Client: The target is the bAvd-like domain-containing protein: MAQYDNLPVFKAIYDLLLEVYQRTRNVPRDLRYTLVQDLKNELLDLMVLVYQANGQREKEPLLRKSLEVFMYVRLRIRLLKDMHHLSIPQFAQLCLKTESISKQLTAWHKYSQKVANEEGKDTETKV

The starting nanobody, numbered sequentially, is: QVQLQESGGGLVQAGGSLRLSCTTSGLTAGDYLLSWFRQAPGEEREFVGAISWSSGRTDYADSVKGRFTISRDNAKNTFYLQMNSLKTEDTAVYYCAALNLDRFGFDGPLYYWGQGTQVTVSS

The two are predicted to dock like this:
Amino acid sequence: MAQYDNLPVFKAIYDLLLEVYQRTRNVPRDLRYTLVQDLKNELLDLMVLVYQANGQREKEPLLRKSLEVFMYVRLRIRLLKDMHHLSIPQFAQLCLKTESISKQLTAWHKYSQKVANEEGKDTETKV
Amino acid sequence: QVQLQESGGGLVQAGGSLRLSCTTSGLTAGDYLLSWFRQAPGEEREFVGAISWSSGRTDYADSVKGRFTISRDNAKNTFYLQMNSLKTEDTAVYYCAALNLDRFGFDGPLYYWGQGTQVTVSS
């Protein structure tokens, strides 16, 4: 069906993960093994979720989960900034990437809800 | 609600100067990071500099430090980007933006954007 190479949000999440690795290289060890590790794992999980959603007919549950995981990603990036482990320019650039990903996931999830609702209506009305 | 409008773009010779303005309206209570970004054709939008609404602190991308200066006029709800010693590499569409530092982004956009203004630096 659809290929992930036509999935801009997958590439955007991958690029965000690479930047997280770059920007967290010097974070203190206790945060690196907790906050940063969770952030990296959530970004990996998000990549898998969007890849799976792209390959399935029923996309809404996976995209709903993707939005939930992405909330933690946003929170952890904000925590790094508030704990002074990101400079203001670094935080501003990460926020630009997260907002782009959020818009793409939200639009895709909204579309998946519309498709799911239309299929439910068709089934109900053909009784 | 929050609206931003850039002005001051144009054509300028390398080594020249240009001042951009961003007029804001609808900023609610809270701390904002008032920022300039730029985007050259085929490139991703990049951070240029910012000023904290509450403290007046400025931060700049390394590529523009010492050449660009951000200032504000709170009475006019306006902040500025003074660009000196312009290079051809500075050619881009410049966007002003406001980021609400008191929000986590769950209930709307993180950034509010202007429409952009073209800056072209010729050699």

Consultant: All structures and outcomes here are computed predictions, not measurements.

Client: Does changing the binder with F104D and Y111R cost any binding?

Consultant: Yes, the predicted loss is large. In CDR3, F104 lay against target L75 and R78, and Y111 against C95, L96 and E99. The variant cannot be placed reliably. Charging these hydrophobic contacts probably hurts, though neither change is isolated.

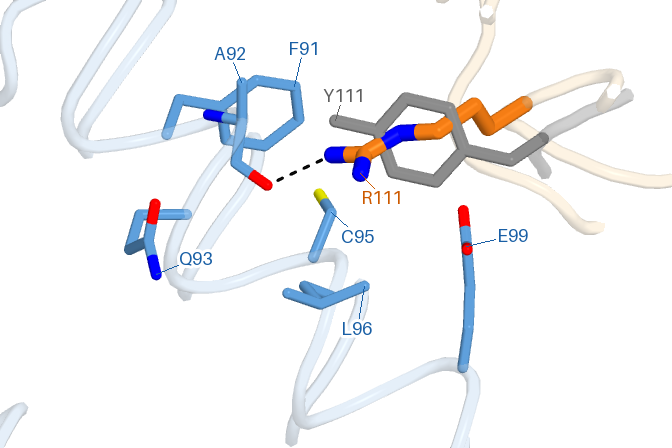
Y111R near target C95, L96 and E99, with the old side chain gray, the new orange and the target blue. The close-ups each come from a single predicted structure, whose polar contacts are dashed; the text goes by what most predictions agree on, which may be fewer bonds.

Client: Does the D107N, Y111I variant outperform the starting design?

Consultant: It does in the prediction, and becomes the reference. Position 107 has no lasting contact either way. I111 gives up tyrosine's hydrogen bonds but stays against target C95 and E99, while binder W113 gains a hydrogen bond to E99. A compact hydrophobe may fit better here.

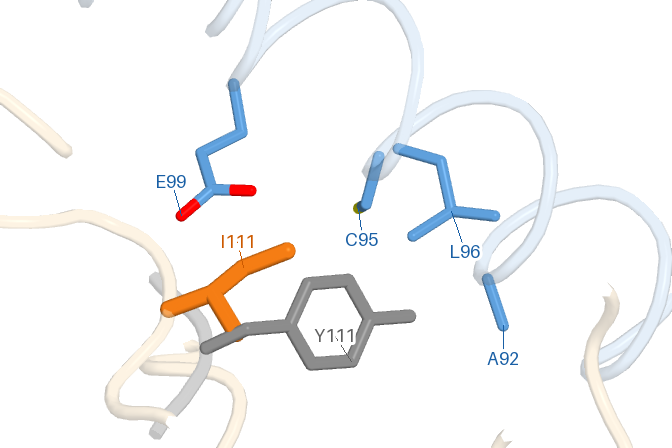
Y111I beside target A92, C95, L96 and E99.

Client: Do R103Y and I111D make the association less stable?

Consultant: Yes, far less in the model, which finds no dependable arrangement. Binder R103 had no stable contact, but I111 touched target C95 and E99. Aspartate could be repelled by that glutamate, although R103Y may contribute.

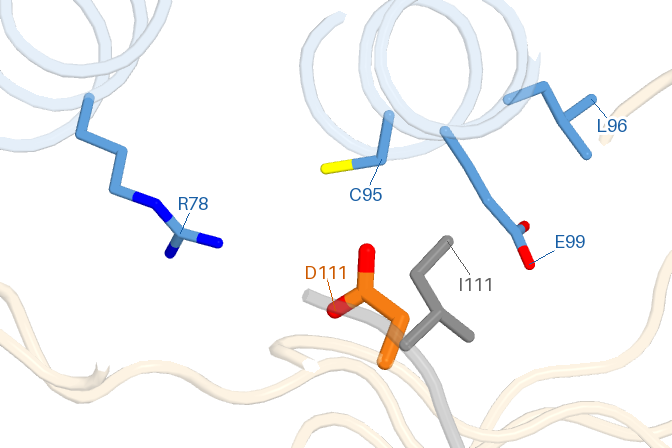
I111D with target R78, C95, L96 and E99.

Client: Does L33V, in CDR1, cost us anything?

Consultant: Yes, predicted binding drops. Leucine rests against target I88, whereas valine only grazes it, and binder R45 and F47 lose backbone hydrogen bonds to target Q93. Valine seems too short.

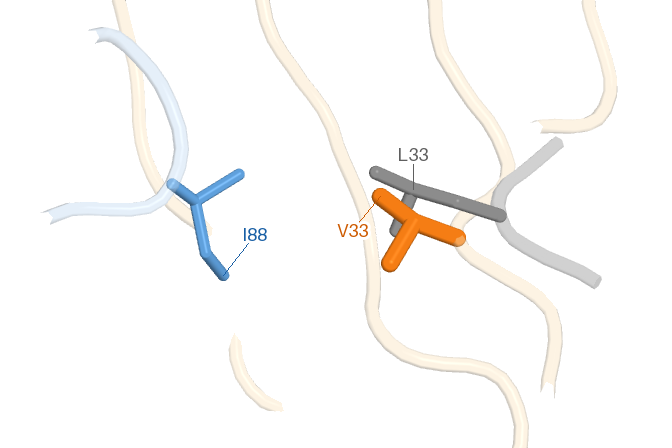
L33V beside target I88.

Client: Is it correct that reverting with I111Y beats the reference?

Consultant: No, it is predicted to underperform. Tyrosine restores hydrogen bonds to target A92 and E99, but binder R45 loses target Q93 and L96, and binder L99 loses A92. This isolates isoleucine's advantage: the bulkier ring may unsettle its neighbors.

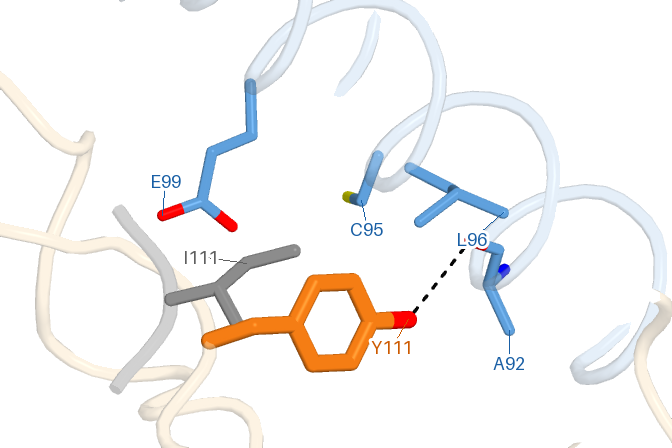
I111Y among target A92, C95, L96 and E99.

Client: Do G105R and F106L destabilize the complex?

Consultant: No, modelled stability is about the same, so the reference stays. Arginine finds no regular partner, and glycine's backbone hydrogen bond to target R74 disappears. Binder L106 makes such a bond instead, perhaps compensating, and keeps phenylalanine's contact with target M71.

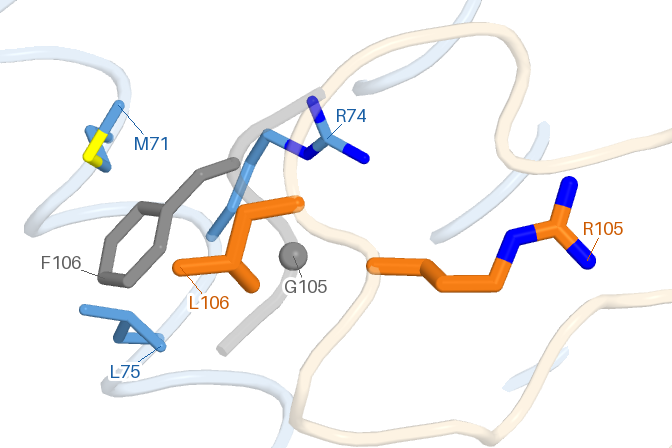
G105R and F106L near target M71, R74 and L75.

Client: Is there a price for L99Y with F106L?

Consultant: Yes, binding is expected to weaken. Binder L99 sat against target A92 and C95; tyrosine trades A92 for F91, and binder W113 loses its bond to target E99. L106 keeps M71 and adds L75. Since the previous variant tolerated F106L, the larger ring at 99 is the likelier cause.

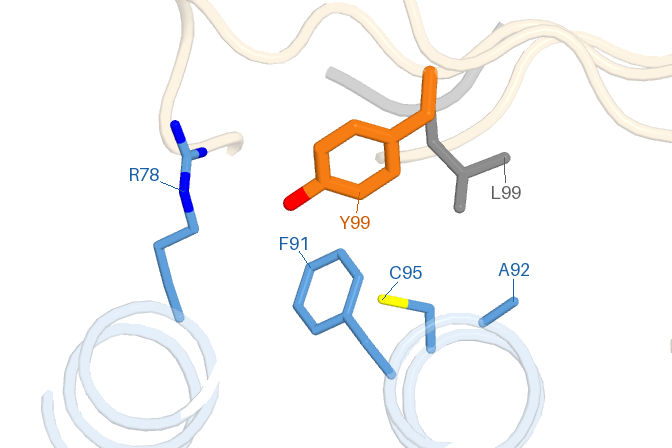
L99Y with target R78, F91, A92 and C95.

Client: Does the L99Q, G105F variant outperform the reference?

Consultant: No, it is predicted to fall far behind. Glutamine keeps target C95 but loses A92, while phenylalanine only brushes M71 and R74, without glycine's hydrogen bond. Binder R45 and F47 also lose bonds to target Q93. A polar amide may suit the nonpolar patch poorly, but either change could be responsible.

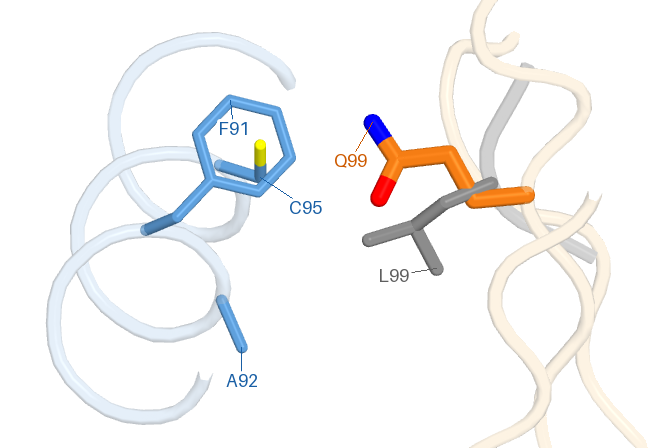
L99Q beside target F91, A92 and C95.

Client: Do G105L and N107D make the association less stable?

Consultant: Yes, computed stability falls. Position 105 loses its backbone bond to target R74 and gains nothing, and 107 has no lasting contact either way. Binder R45 also loses target L96, and W113 its bond to E99. The two effects cannot be separated.

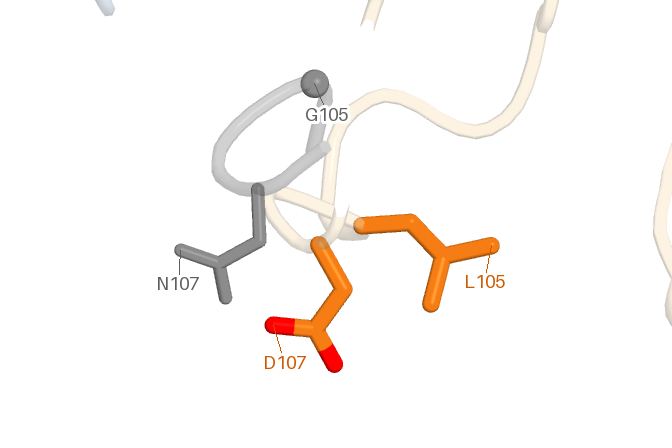
G105L and N107D, with the old binder overlaid on the new pose and no target residue near enough to draw.

Client: Does R103G cost any binding?

Consultant: No, predicted binding improves, making this the reference. Neither residue holds a target contact, so the explanation is uncertain. Glycine may let CDR3 settle differently: binder L33 now reaches target F91, F47 lies against Q93, and D59 against P89.

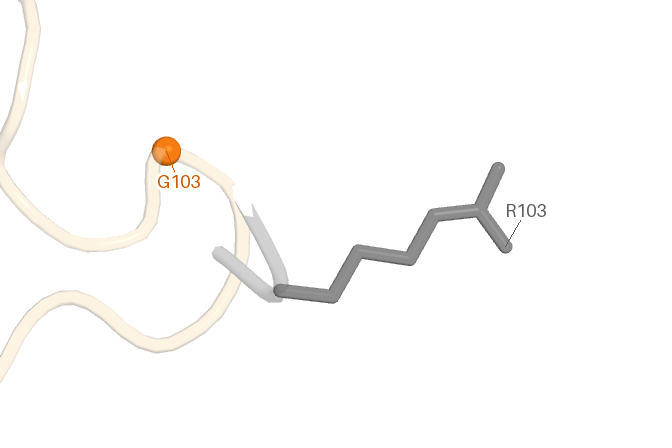
R103G, with the old binder overlaid on the new pose and no target residue near enough to draw.

Client: Would it be correct to rank L33Y above the reference?

Consultant: No, the model places it below. Leucine touched target I88 and F91; tyrosine touches I88, P89 and A92. Binder F47 loses P89 and A92, so in this setting the ring seems to displace a framework contact.

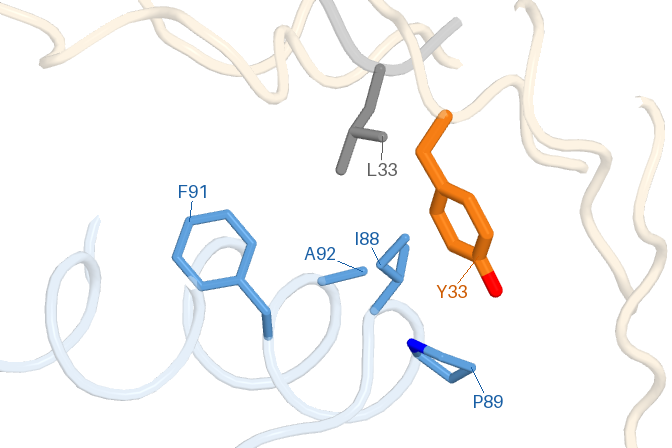
L33Y with target I88, P89, F91 and A92.

Client: Is the complex less stable with L33Q and L101Q?

Consultant: Yes, according to the prediction. Q33 keeps target I88 and hydrogen-bonds to its backbone, but loses F91. Q101 gives up leucine's hold on target R78 and F91. Losing hydrophobic cover over F91 is a plausible shared cause.

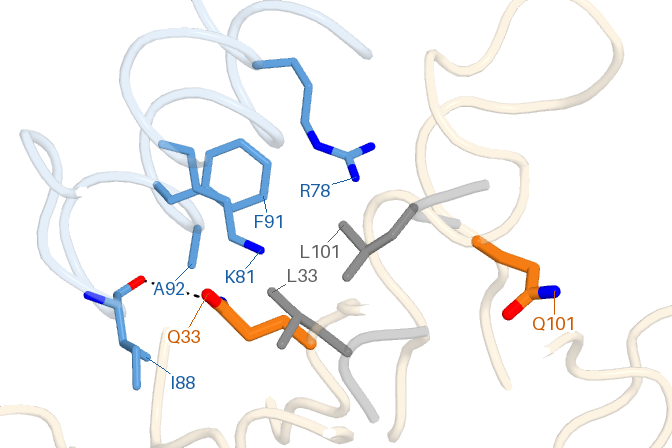
L33Q and L101Q near target R78, K81, I88, F91 and A92.

Client: Do we lose binding with R57D, in CDR2?

Consultant: No, predicted binding holds about level, and the reference stays. Neither side chain engages the target consistently, which probably explains why reversing the charge matters little.

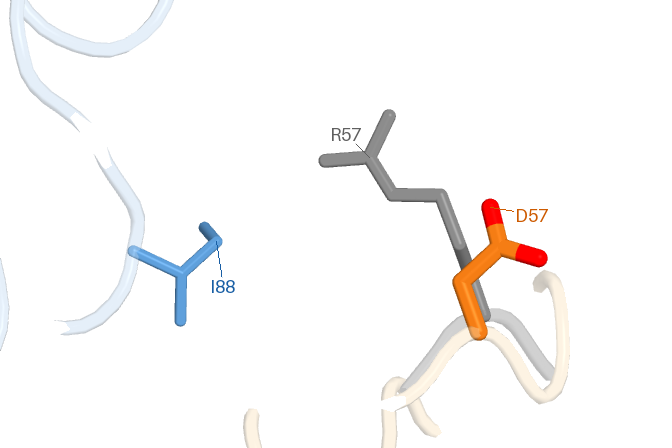
R57D near target I88.

Client: Does D59F with I111Y outperform the reference?

Consultant: No, it is expected to underperform. Binder F59 touches target I88 and P89, just as aspartate did. Y111 again hydrogen-bonds to target A92 and E99, while binder F47 loses Q93. Tyrosine already hurt on its own, so D59F's effect remains unclear.

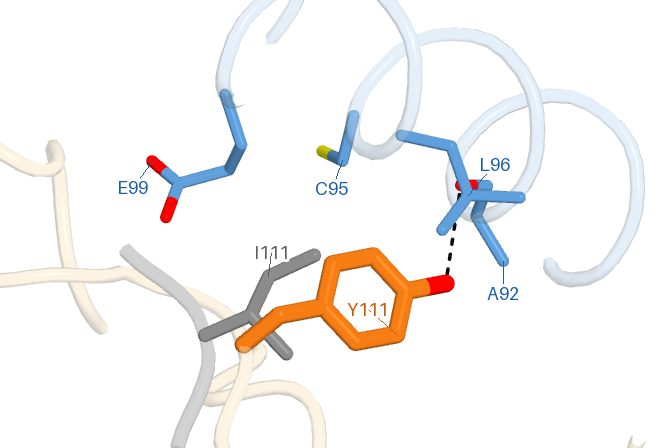
I111Y beside target A92, C95, L96 and E99.

Client: Do L33Y and G105L together make the association less stable?

Consultant: No, the modelled association becomes more stable, and both are kept. Y33 retains leucine's contacts with target I88 and F91 and adds K81. L105 trades the backbone bond to target R74 for contact with R78, while binder F104 gains R74, I77 and F91. L33Y hurt alone, as did G105L alongside N107D, so the benefit seems to depend on context, perhaps a reseated CDR3.

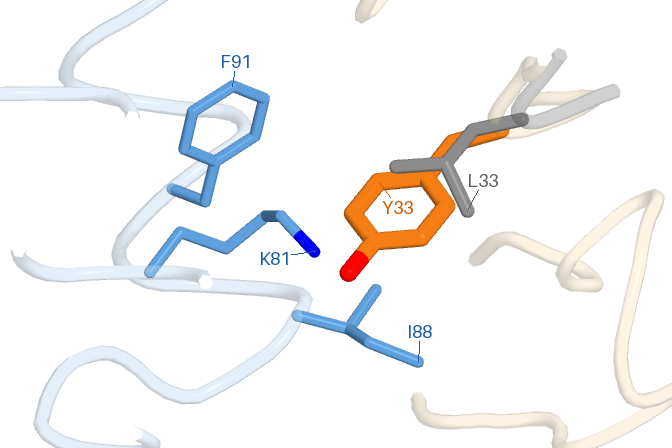
L33Y against target K81, I88 and F91.

Client: Which design is best overall?

Consultant: That last variant, predicted to bind far better than the start, with a confidently modelled interface. It carries L33Y, R103G, G105L, D107N and Y111I: QVQLQESGGGLVQAGGSLRLSCTTSGLTAGDYYLSWFRQAPGEEREFVGAISWSSGRTDYADSVKGRFTISRDNAKNTFYLQMNSLKTEDTAVYYCAALNLDGFLFNGPLIYWGQGTQVTVSS

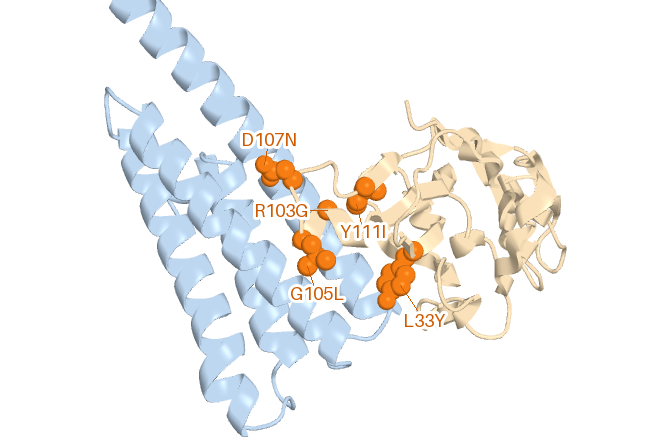
The final complex, with the target pale blue, the binder pale orange and side chains that differ from the start as orange spheres.

Client: What does this target want from a binder?

Consultant: The predictions favor hydrophobic cover along its helices. Binder F104 spreads over target R74, I77, R78, F91, C95 and T98. Leucines at binder 99 and 101 cover target A92, C95 and F91, while I111 meets C95, L96 and E99. Framework F37 and W113 cover target L96, and F47 covers P89 and A92.

Polar partners complete the predicted interface: binder D102 forms a salt bridge with target R78, N107 hydrogen-bonds to R74, and W113 to E99. Glycine is favored over arginine at binder 103, and 33 needs enough hydrophobic reach for target I88, with tyrosine favored only alongside L105.

The predictions argue against valine at binder 33 and tyrosine at 111. Less certainly, because those changes came in pairs, they discourage charges at 104 or 111, glutamine at 33, 99 or 101, and tyrosine at 99.